Designing a minibinder against TadA

The target is the Flp pilus assembly complex ATPase component TadA from Tissierellia.

Target sequence: MLLNQKEFRNVSIIRLVDLVINEAIKMKASDIHIEPFSNEIRIRFRIDGNLMDIQNLPIEYLSSITTRIKIMGKMDIAEKRVPQDGSMEFYFEDRQIDLRISSLPTVHGEKIVIRILDRDSFIFSKEELGLCSNNLESFEKILKQPYGIILVTGPTGSGMKLR

Starting binder, 82 residues: GLFLAAERRGGELFFEIPQKPILASYDGRRLRLQALKEFFSEEEVRRNADEIRRLAREAFRQLGLDPNVEIELEVVDASEAN

Structure prediction before any mutation:
Amino acid sequence: MLLNQKEFRNVSIIRLVDLVINEAIKMKASDIHIEPFSNEIRIRFRIDGNLMDIQNLPIEYLSSITTRIKIMGKMDIAEKRVPQDGSMEFYFEDRQIDLRISSLPTVHGEKIVIRILDRDSFIFSKEELGLCSNNLESFEKILKQPYGIILVTGPTGSGMKLR
Amino acid sequence: GLFLAAERRGGELFFEIPQKPILASYDGRRLRLQALKEFFSEEEVRRNADEIRRLAREAFRQLGLDPNVEIELEVVDASEAN
């Protein structure tokens, strides 16, 4: 479990999605599955061919998460009844990782699958995998922000890093 | 208090108000923020409009963009959004 209830209730969806993708890359996942069920969303990673349970979220988050991911992948946010495909570039530790995004309607809402195409995956170290605990520390800082603006780091060319 | 989350990625802008995505488009002079009816009521946006604009300008400043940008804020259905 990446986040407890206190943590995910107090983080932006931008940060939540960013954390999920970062953790998947750190864990060398090939796929991220974001699957709706009657009362919850189940986030699972495929690692070494095995689908692992990573995080559950209340079903109320589904529309926000799917809308955010569709925007990132340049998909149709108004269309929720047909399969769609999208893509985006994601930057991880100053390298470019290609993401292929699929959405699929289900009886519980849209399922999202993100395929991670990381050309440098074999260079991941155990220190990178250990950064999961450091991500908890970053979320605790976000939870302590009483008011303001949350900025997420973008590609180096955008000129933005967290101050 | 009211939060605004902003990200600039590959020349694109992404905005959010506490776990509710907002569509953003910026042409170099005007920032268009479209709050989706799925996530926002018209009254909620109207009540918070001045604060949303102030936070968007501050986000622009912190992103290295001109905070004197013209801001258009509206509530739309997802089918009407570009």

All structures and effects described here are unverified predictions from a structural model, not measurements.

Problem. The starting binder is the parent until a design improves on it. Is predicted binding better after the substitutions F3M/E7K, or not?

Solution. Not. It is predicted to be far worse, with no reliable pose. Binder F3 has no steady contact, but E7 packs on target I14 and forms a salt bridge with target R68. Lysine would turn that attraction into repulsion, a plausible cause, though F3M may contribute.

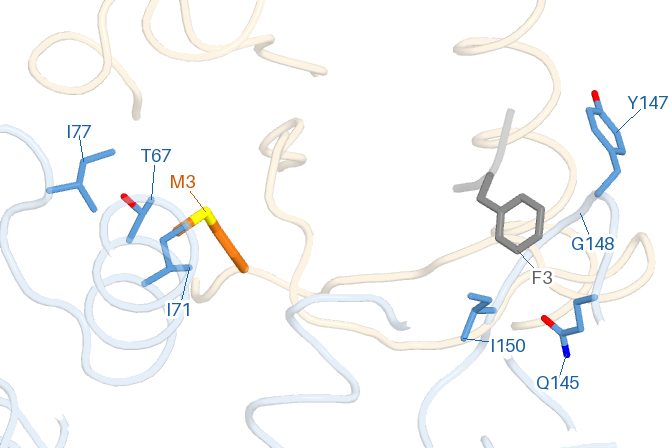
F3M, overlaid on the parent's pose near target Y147, G148 and I150, with the old side chain gray, the new one orange and target residues blue. Dashes in these pictures mark polar contacts in a single prediction; the discussion ignores those that don't recur across predictions.

Problem. Would the binder be predicted to bind better or worse after R8I?

Solution. Worse, apparently. Binder R8 has no steady contact, and isoleucine only grazes target P146 and Y147. These contacts do not explain the predicted loss.

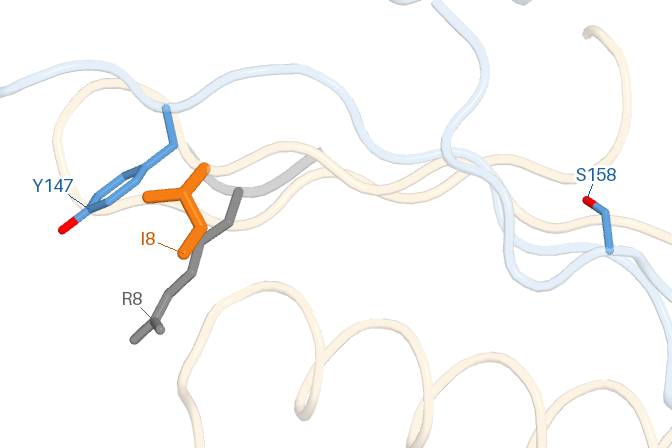
R8I, with target Y147 and S158.

Problem. With E12T/F15Q/A59M, would the binder be expected to hold the target more firmly?

Solution. No, far less firmly in the model, which cannot place it confidently. Binder E12 forms a salt bridge with target K74 that neutral threonine cannot replace. F15 only brushes target I14 and A59 has no steady contact, but either could matter to the binder's fold.

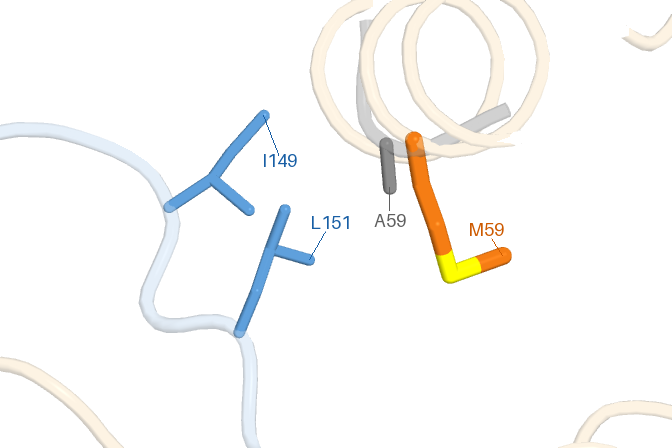
A59M, overlaid on the parent's pose near target I149 and L151.

Problem. Can you tell me whether computed binding gets worse or better with F15L/L55V?

Solution. Much worse, most likely, as no dependable pose emerges. Binder F15 hardly meets target I14 and L55 has no steady contact, so the interface offers little explanation. Shrinking two hydrophobic side chains may loosen the binder's core.

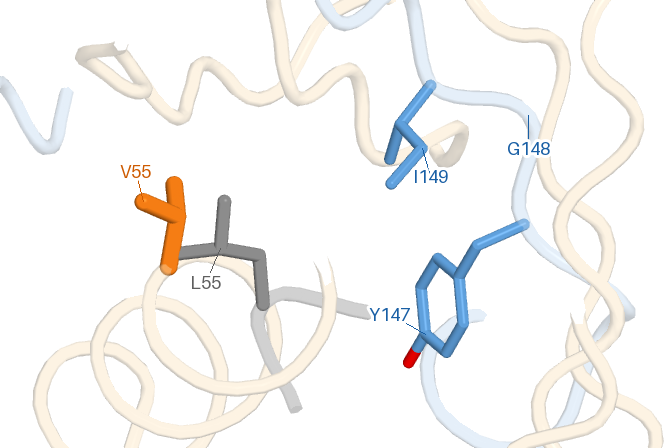
L55V, with target Y147, G148 and I149.

Problem. Predict the consequence of E16K for target engagement.

Solution. Probably far weaker engagement, with no trustworthy pose. Binder E16 packs on target S12, I13 and I14 and hydrogen-bonds to the backbone of the latter two. A carboxylate can accept hydrogen bonds from backbone NH groups, while lysine's amine cannot, which likely explains the predicted loss.

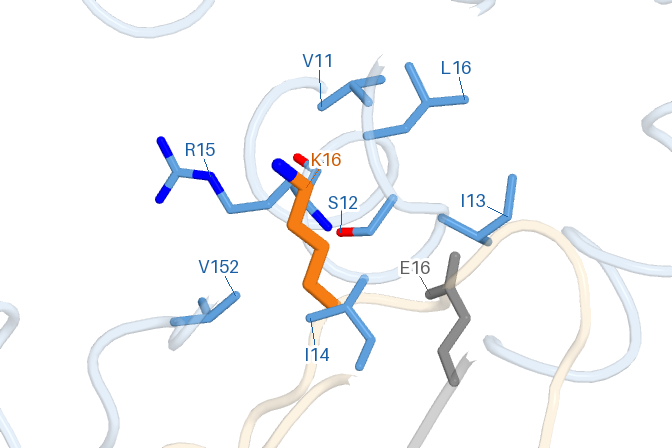
E16K, overlaid on the parent's pose near target S12, I13 and I14.

Problem. Does E7K/Q62N reduce how well the binder is predicted to hold the target?

Solution. Yes, the predicted hold is greatly reduced, and the pose becomes uncertain. Binder Q62 has no steady contact, while E7K again puts a positive charge beside target R68. Two similar outcomes cast suspicion on E7K, although neither tests it alone.

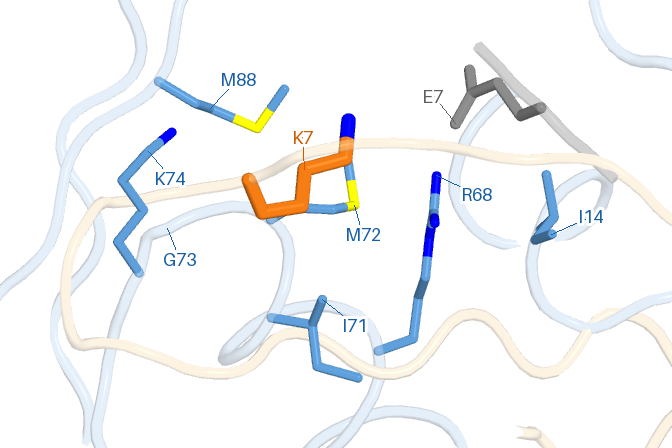
E7K, overlaid on the parent's pose near target I14, R68 and K74.

Problem. Is modelled binding better after G1E/A5N/A6Y, or not?

Solution. Not better; it is predicted to be about the same, so the parent stays. The pose shifts, and binder N5 and E16 both gain hydrogen bonds to target S12. Position 6 loses its backbone hydrogen bond with target I150, its tyrosine only skimming target I14, and position 1 still has no steady contact. Gains and losses may cancel.

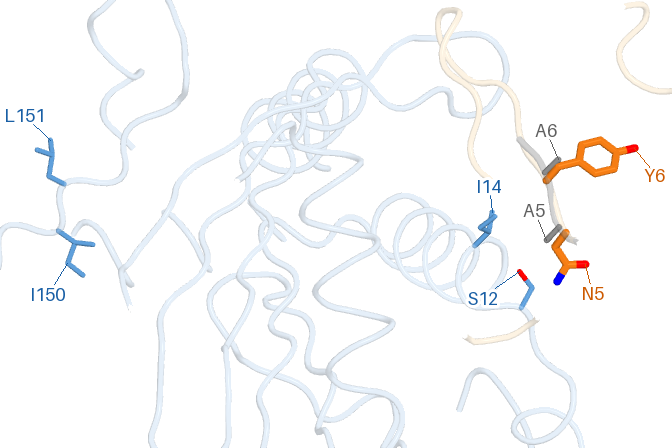
A6Y and A5N, with target S12, I14, I150 and L151.

Problem. Would the binder be expected to bind better or worse after F39Y?

Solution. Far worse, apparently, with no convincing pose. Binder F39 packs on target S63, S64 and T67. Tyrosine adds only a hydroxyl, which suggests that the ring sits too snugly against this helix to accommodate an extra polar group.

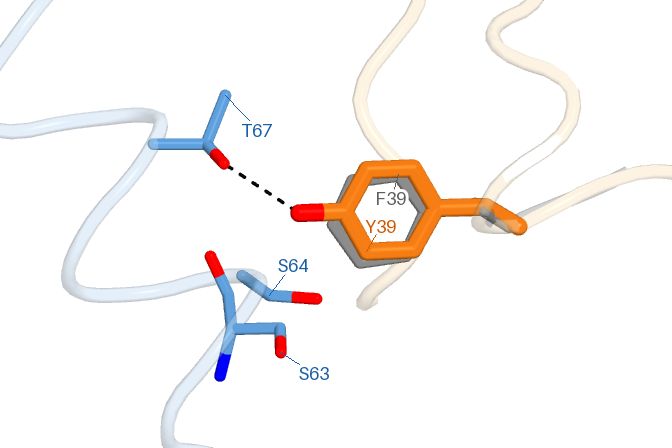
F39Y, with target S63, S64 and T67.

Problem. With A5Y, would the binder be predicted to hold the target more firmly?

Solution. Yes, more firmly by prediction, and this design becomes the parent. Binder A5 only grazes target S12, I14 and I150, whereas tyrosine packs on target S12, R15 and L151. Binder E16 also gains a hydrogen bond to target S12. Here these gains seem to outweigh losing binder R9's packing on target F90 and binder Q19's hydrogen bond to target Y61.

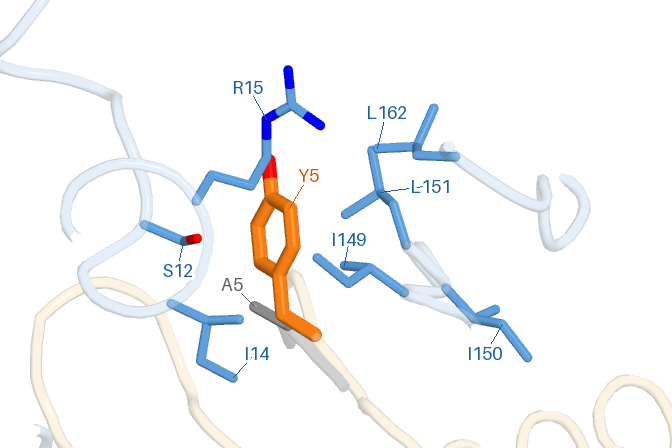
A5Y, with target S12, R15 and L151.

Problem. Does predicted binding get worse or better with the R8V/F14Y variant?

Solution. Much worse, most likely. Binder position 8 goes from brushing target Y147 and G148 to a backbone hydrogen bond with G148. Y14 packs on target R68 and I71 just as F14 does, and binder R9 regains target F90. The contacts leave the result unexplained.

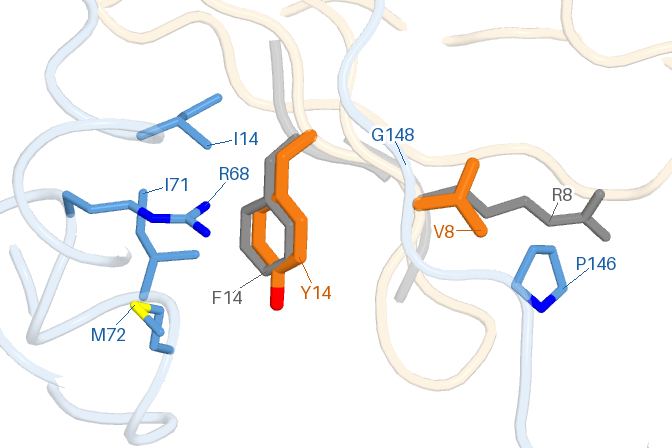
F14Y and R8V, with target R68, I71 and G148.

Problem. Predict the consequence of R8I for engagement now that the parent carries Y5.

Solution. Probably far weaker engagement. Like valine, isoleucine replaces the binder's light touch on target Y147 and G148 with a backbone hydrogen bond to G148. An added hydrogen bond evidently need not make a better design.

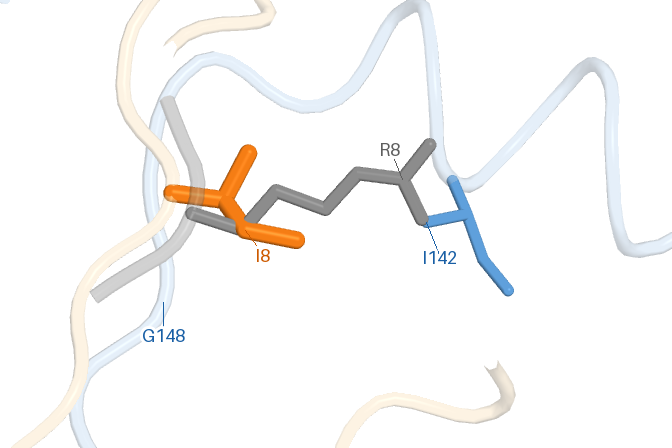
R8I, with target I142 and G148.

Problem. Does F3Q/A6K/E16D reduce the binder's expected hold?

Solution. Yes, the modelled hold is sharply reduced, with no credible pose. In this parent, binder F3 packs on target L151 and T153, and A6 pairs its backbone with target I150. Glutamine is less suited to such packing, and aspartate may be too short for E16's hydrogen bonds to target S12, I13 and I14. The three effects cannot be separated.

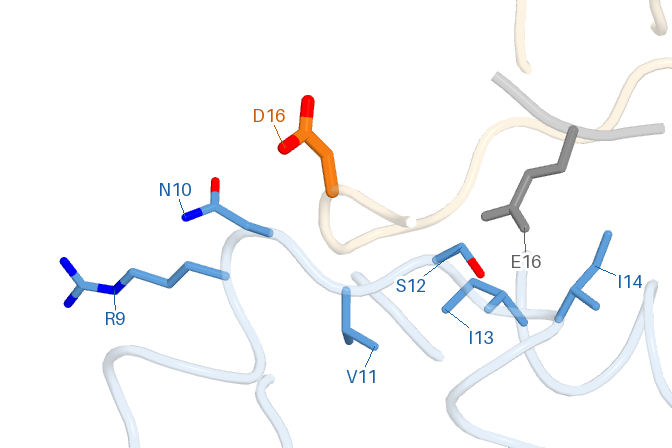
E16D, overlaid on the parent's pose near target S12, I13 and I14.

Problem. Is computed binding better after G1R/F3I/G10N, or not?

Solution. Better, yes, in the model, and all three substitutions pass into the new parent. Binder I3 keeps phenylalanine's packing on target L151 and T153. Neither glycine has a steady contact, but R1 packs on target T153 and N10 lightly touches target E89 and Y91. The broader interface may help, though no single substitution can be credited.

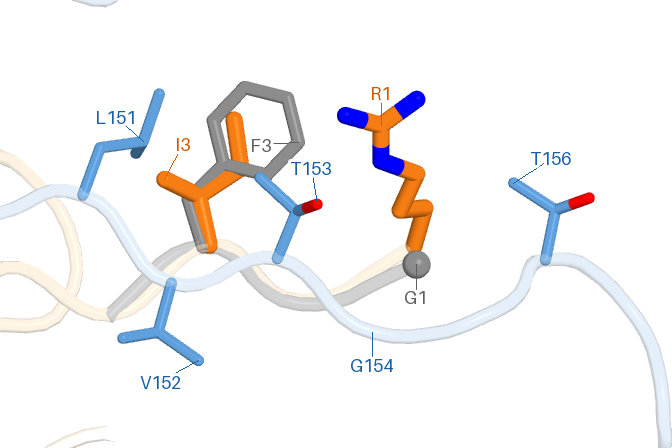
F3I and G1R, with target L151, V152 and T153.

Problem. Would this parent be predicted to bind better or worse after R8I?

Solution. Worse, apparently. Binder R8 now makes the backbone hydrogen bond with target G148 itself. Isoleucine keeps it, and binder N10 gains one to the backbone of target E89. The repeated predicted losses suggest that arginine's charge or shape contributes something the contacts miss.

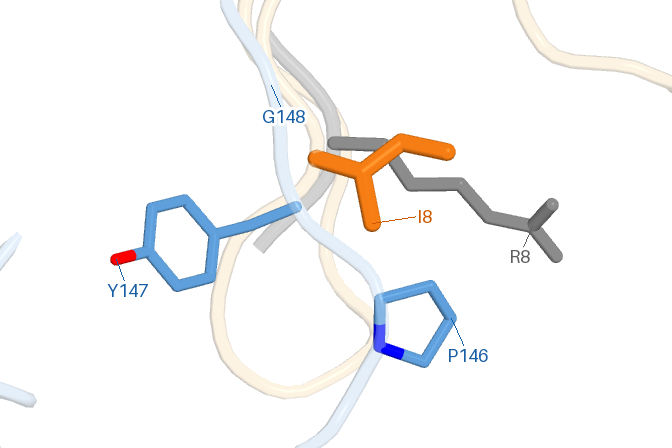
R8I, with target P146, Y147 and G148.

Problem. With R1G/R8I/S25D, would the modelled binder hold on more firmly?

Solution. No, it is expected to hold far less firmly, and its placement is unresolved. Glycine removes the binder side chain that packs on target T153, R8I is already unfavorable alone, and S25 has no steady contact. Trading two positive charges for a negative one may also matter.

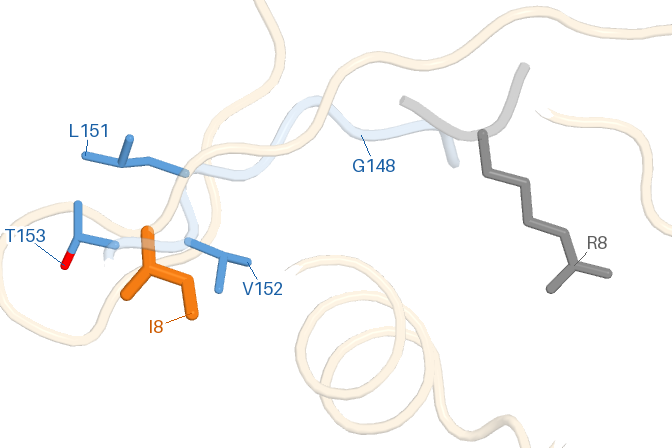
R8I, overlaid on the parent's pose near target G148, L151 and V152.

Problem. Can you tell me whether R8V/E58L makes predicted binding worse or better?

Solution. Much worse, most likely. Binder V8 keeps the backbone bond with target G148, and L58 packs on target V152 as E58 does. Binder L23 loses its packing on target I77, which alone seems a thin explanation. Replacing R8 is again a suspect.

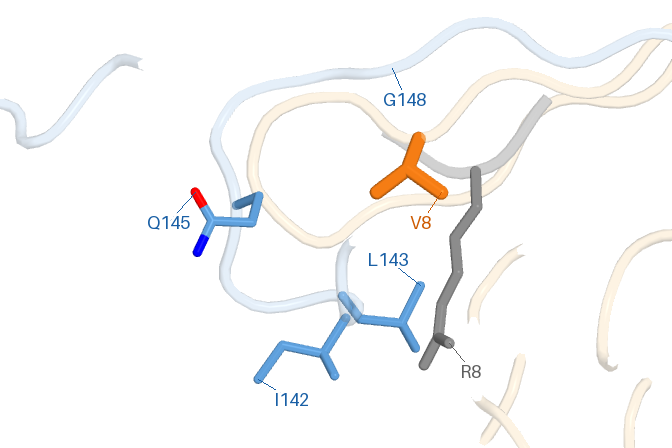
R8V, with target I142, Q145 and G148.

Problem. Predict the consequence of L55F for target engagement.

Solution. Probably far weaker engagement, with no reliable pose. In this parent, binder L55 packs on target V152 and T153. Phenylalanine is hydrophobic too, but its larger, rigid ring may crowd that strand or the binder's own core.

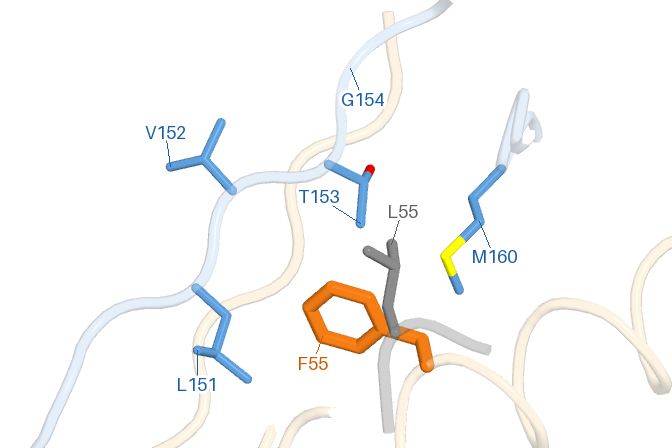
L55F, with target V152, T153 and G154.

Problem. Does Y5A/P18D reduce the binder's computed hold?

Solution. No, the predicted hold becomes firmer, and both substitutions are kept. Binder position 5 gives up packing on target S12, R15 and L151 for glancing contacts, and position 18 loses its light touch on target N10 and V11. Also lost are binder R8's backbone bond with target G148, R9's packing on target Y147 and E16's hydrogen bond to target S12.

In exchange, binder R1 packs on target P155, P21 packs on target S64, and N10 hydrogen-bonds to the backbone of target E89. The binder may be settling into a better overall fit. Neither substitution is isolated, but the tyrosine that helped earlier is dispensable in this combination.

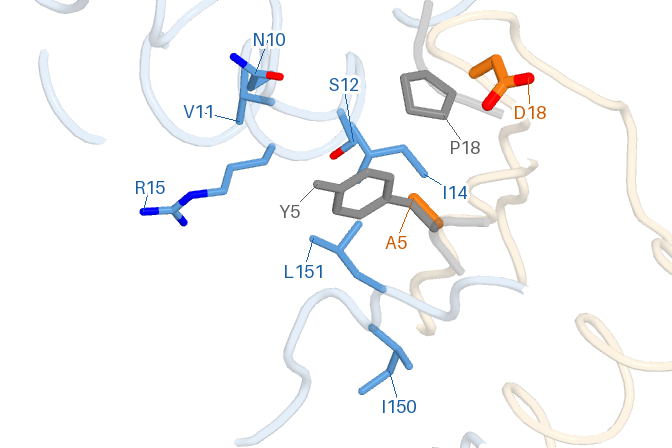
Y5A and P18D, with target N10, V11, S12, R15 and L151.

This design is the best overall. It differs from the start by G1R/F3I/G10N/P18D and is predicted to bind far better, with a confidently modelled interface.

Final binder: RLILAAERRNGELFFEIDQKPILASYDGRRLRLQALKEFFSEEEVRRNADEIRRLAREAFRQLGLDPNVEIELEVVDASEAN

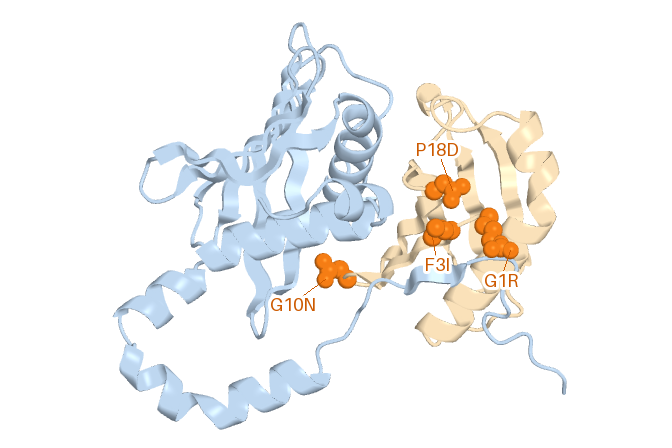
The whole final complex, with the target pale blue, the binder pale orange and side chains that differ from the start as orange spheres.

Against this target, the predictions favor a binder whose L2, L4 and A6 pair through their backbones with target G154, V152 and I150. Binder R1, I3, L55, E58, Q62 and L63 pack along the target stretch from I150 to P155. Position 3 accommodates phenylalanine or isoleucine, and position 55 appears to prefer leucine.

The favored polar contacts are glutamate at binder position 16, against the backbone of target I13 and I14, and glutamine at 19, against the backbone of target F8, R9 and V11. Binder N10 reaches target E89 and Y91. Charges are complementary: binder E7, E12 and E38 meet target R68, K74 and K80, while binder R9 meets target D18. Hydrophobic binder residues F14, P21, L23, L36 and F39 cover the target from S63 to I77, although several of these contacts are never varied.

The predictions argue against lysine at binder position 16, tyrosine at 39, phenylalanine at 55 and isoleucine in place of R8. Lysine at 7 and valine at 8 also look unfavorable, though they appear only in combinations. Position 5 can be small or aromatic, depending on the rest of the design.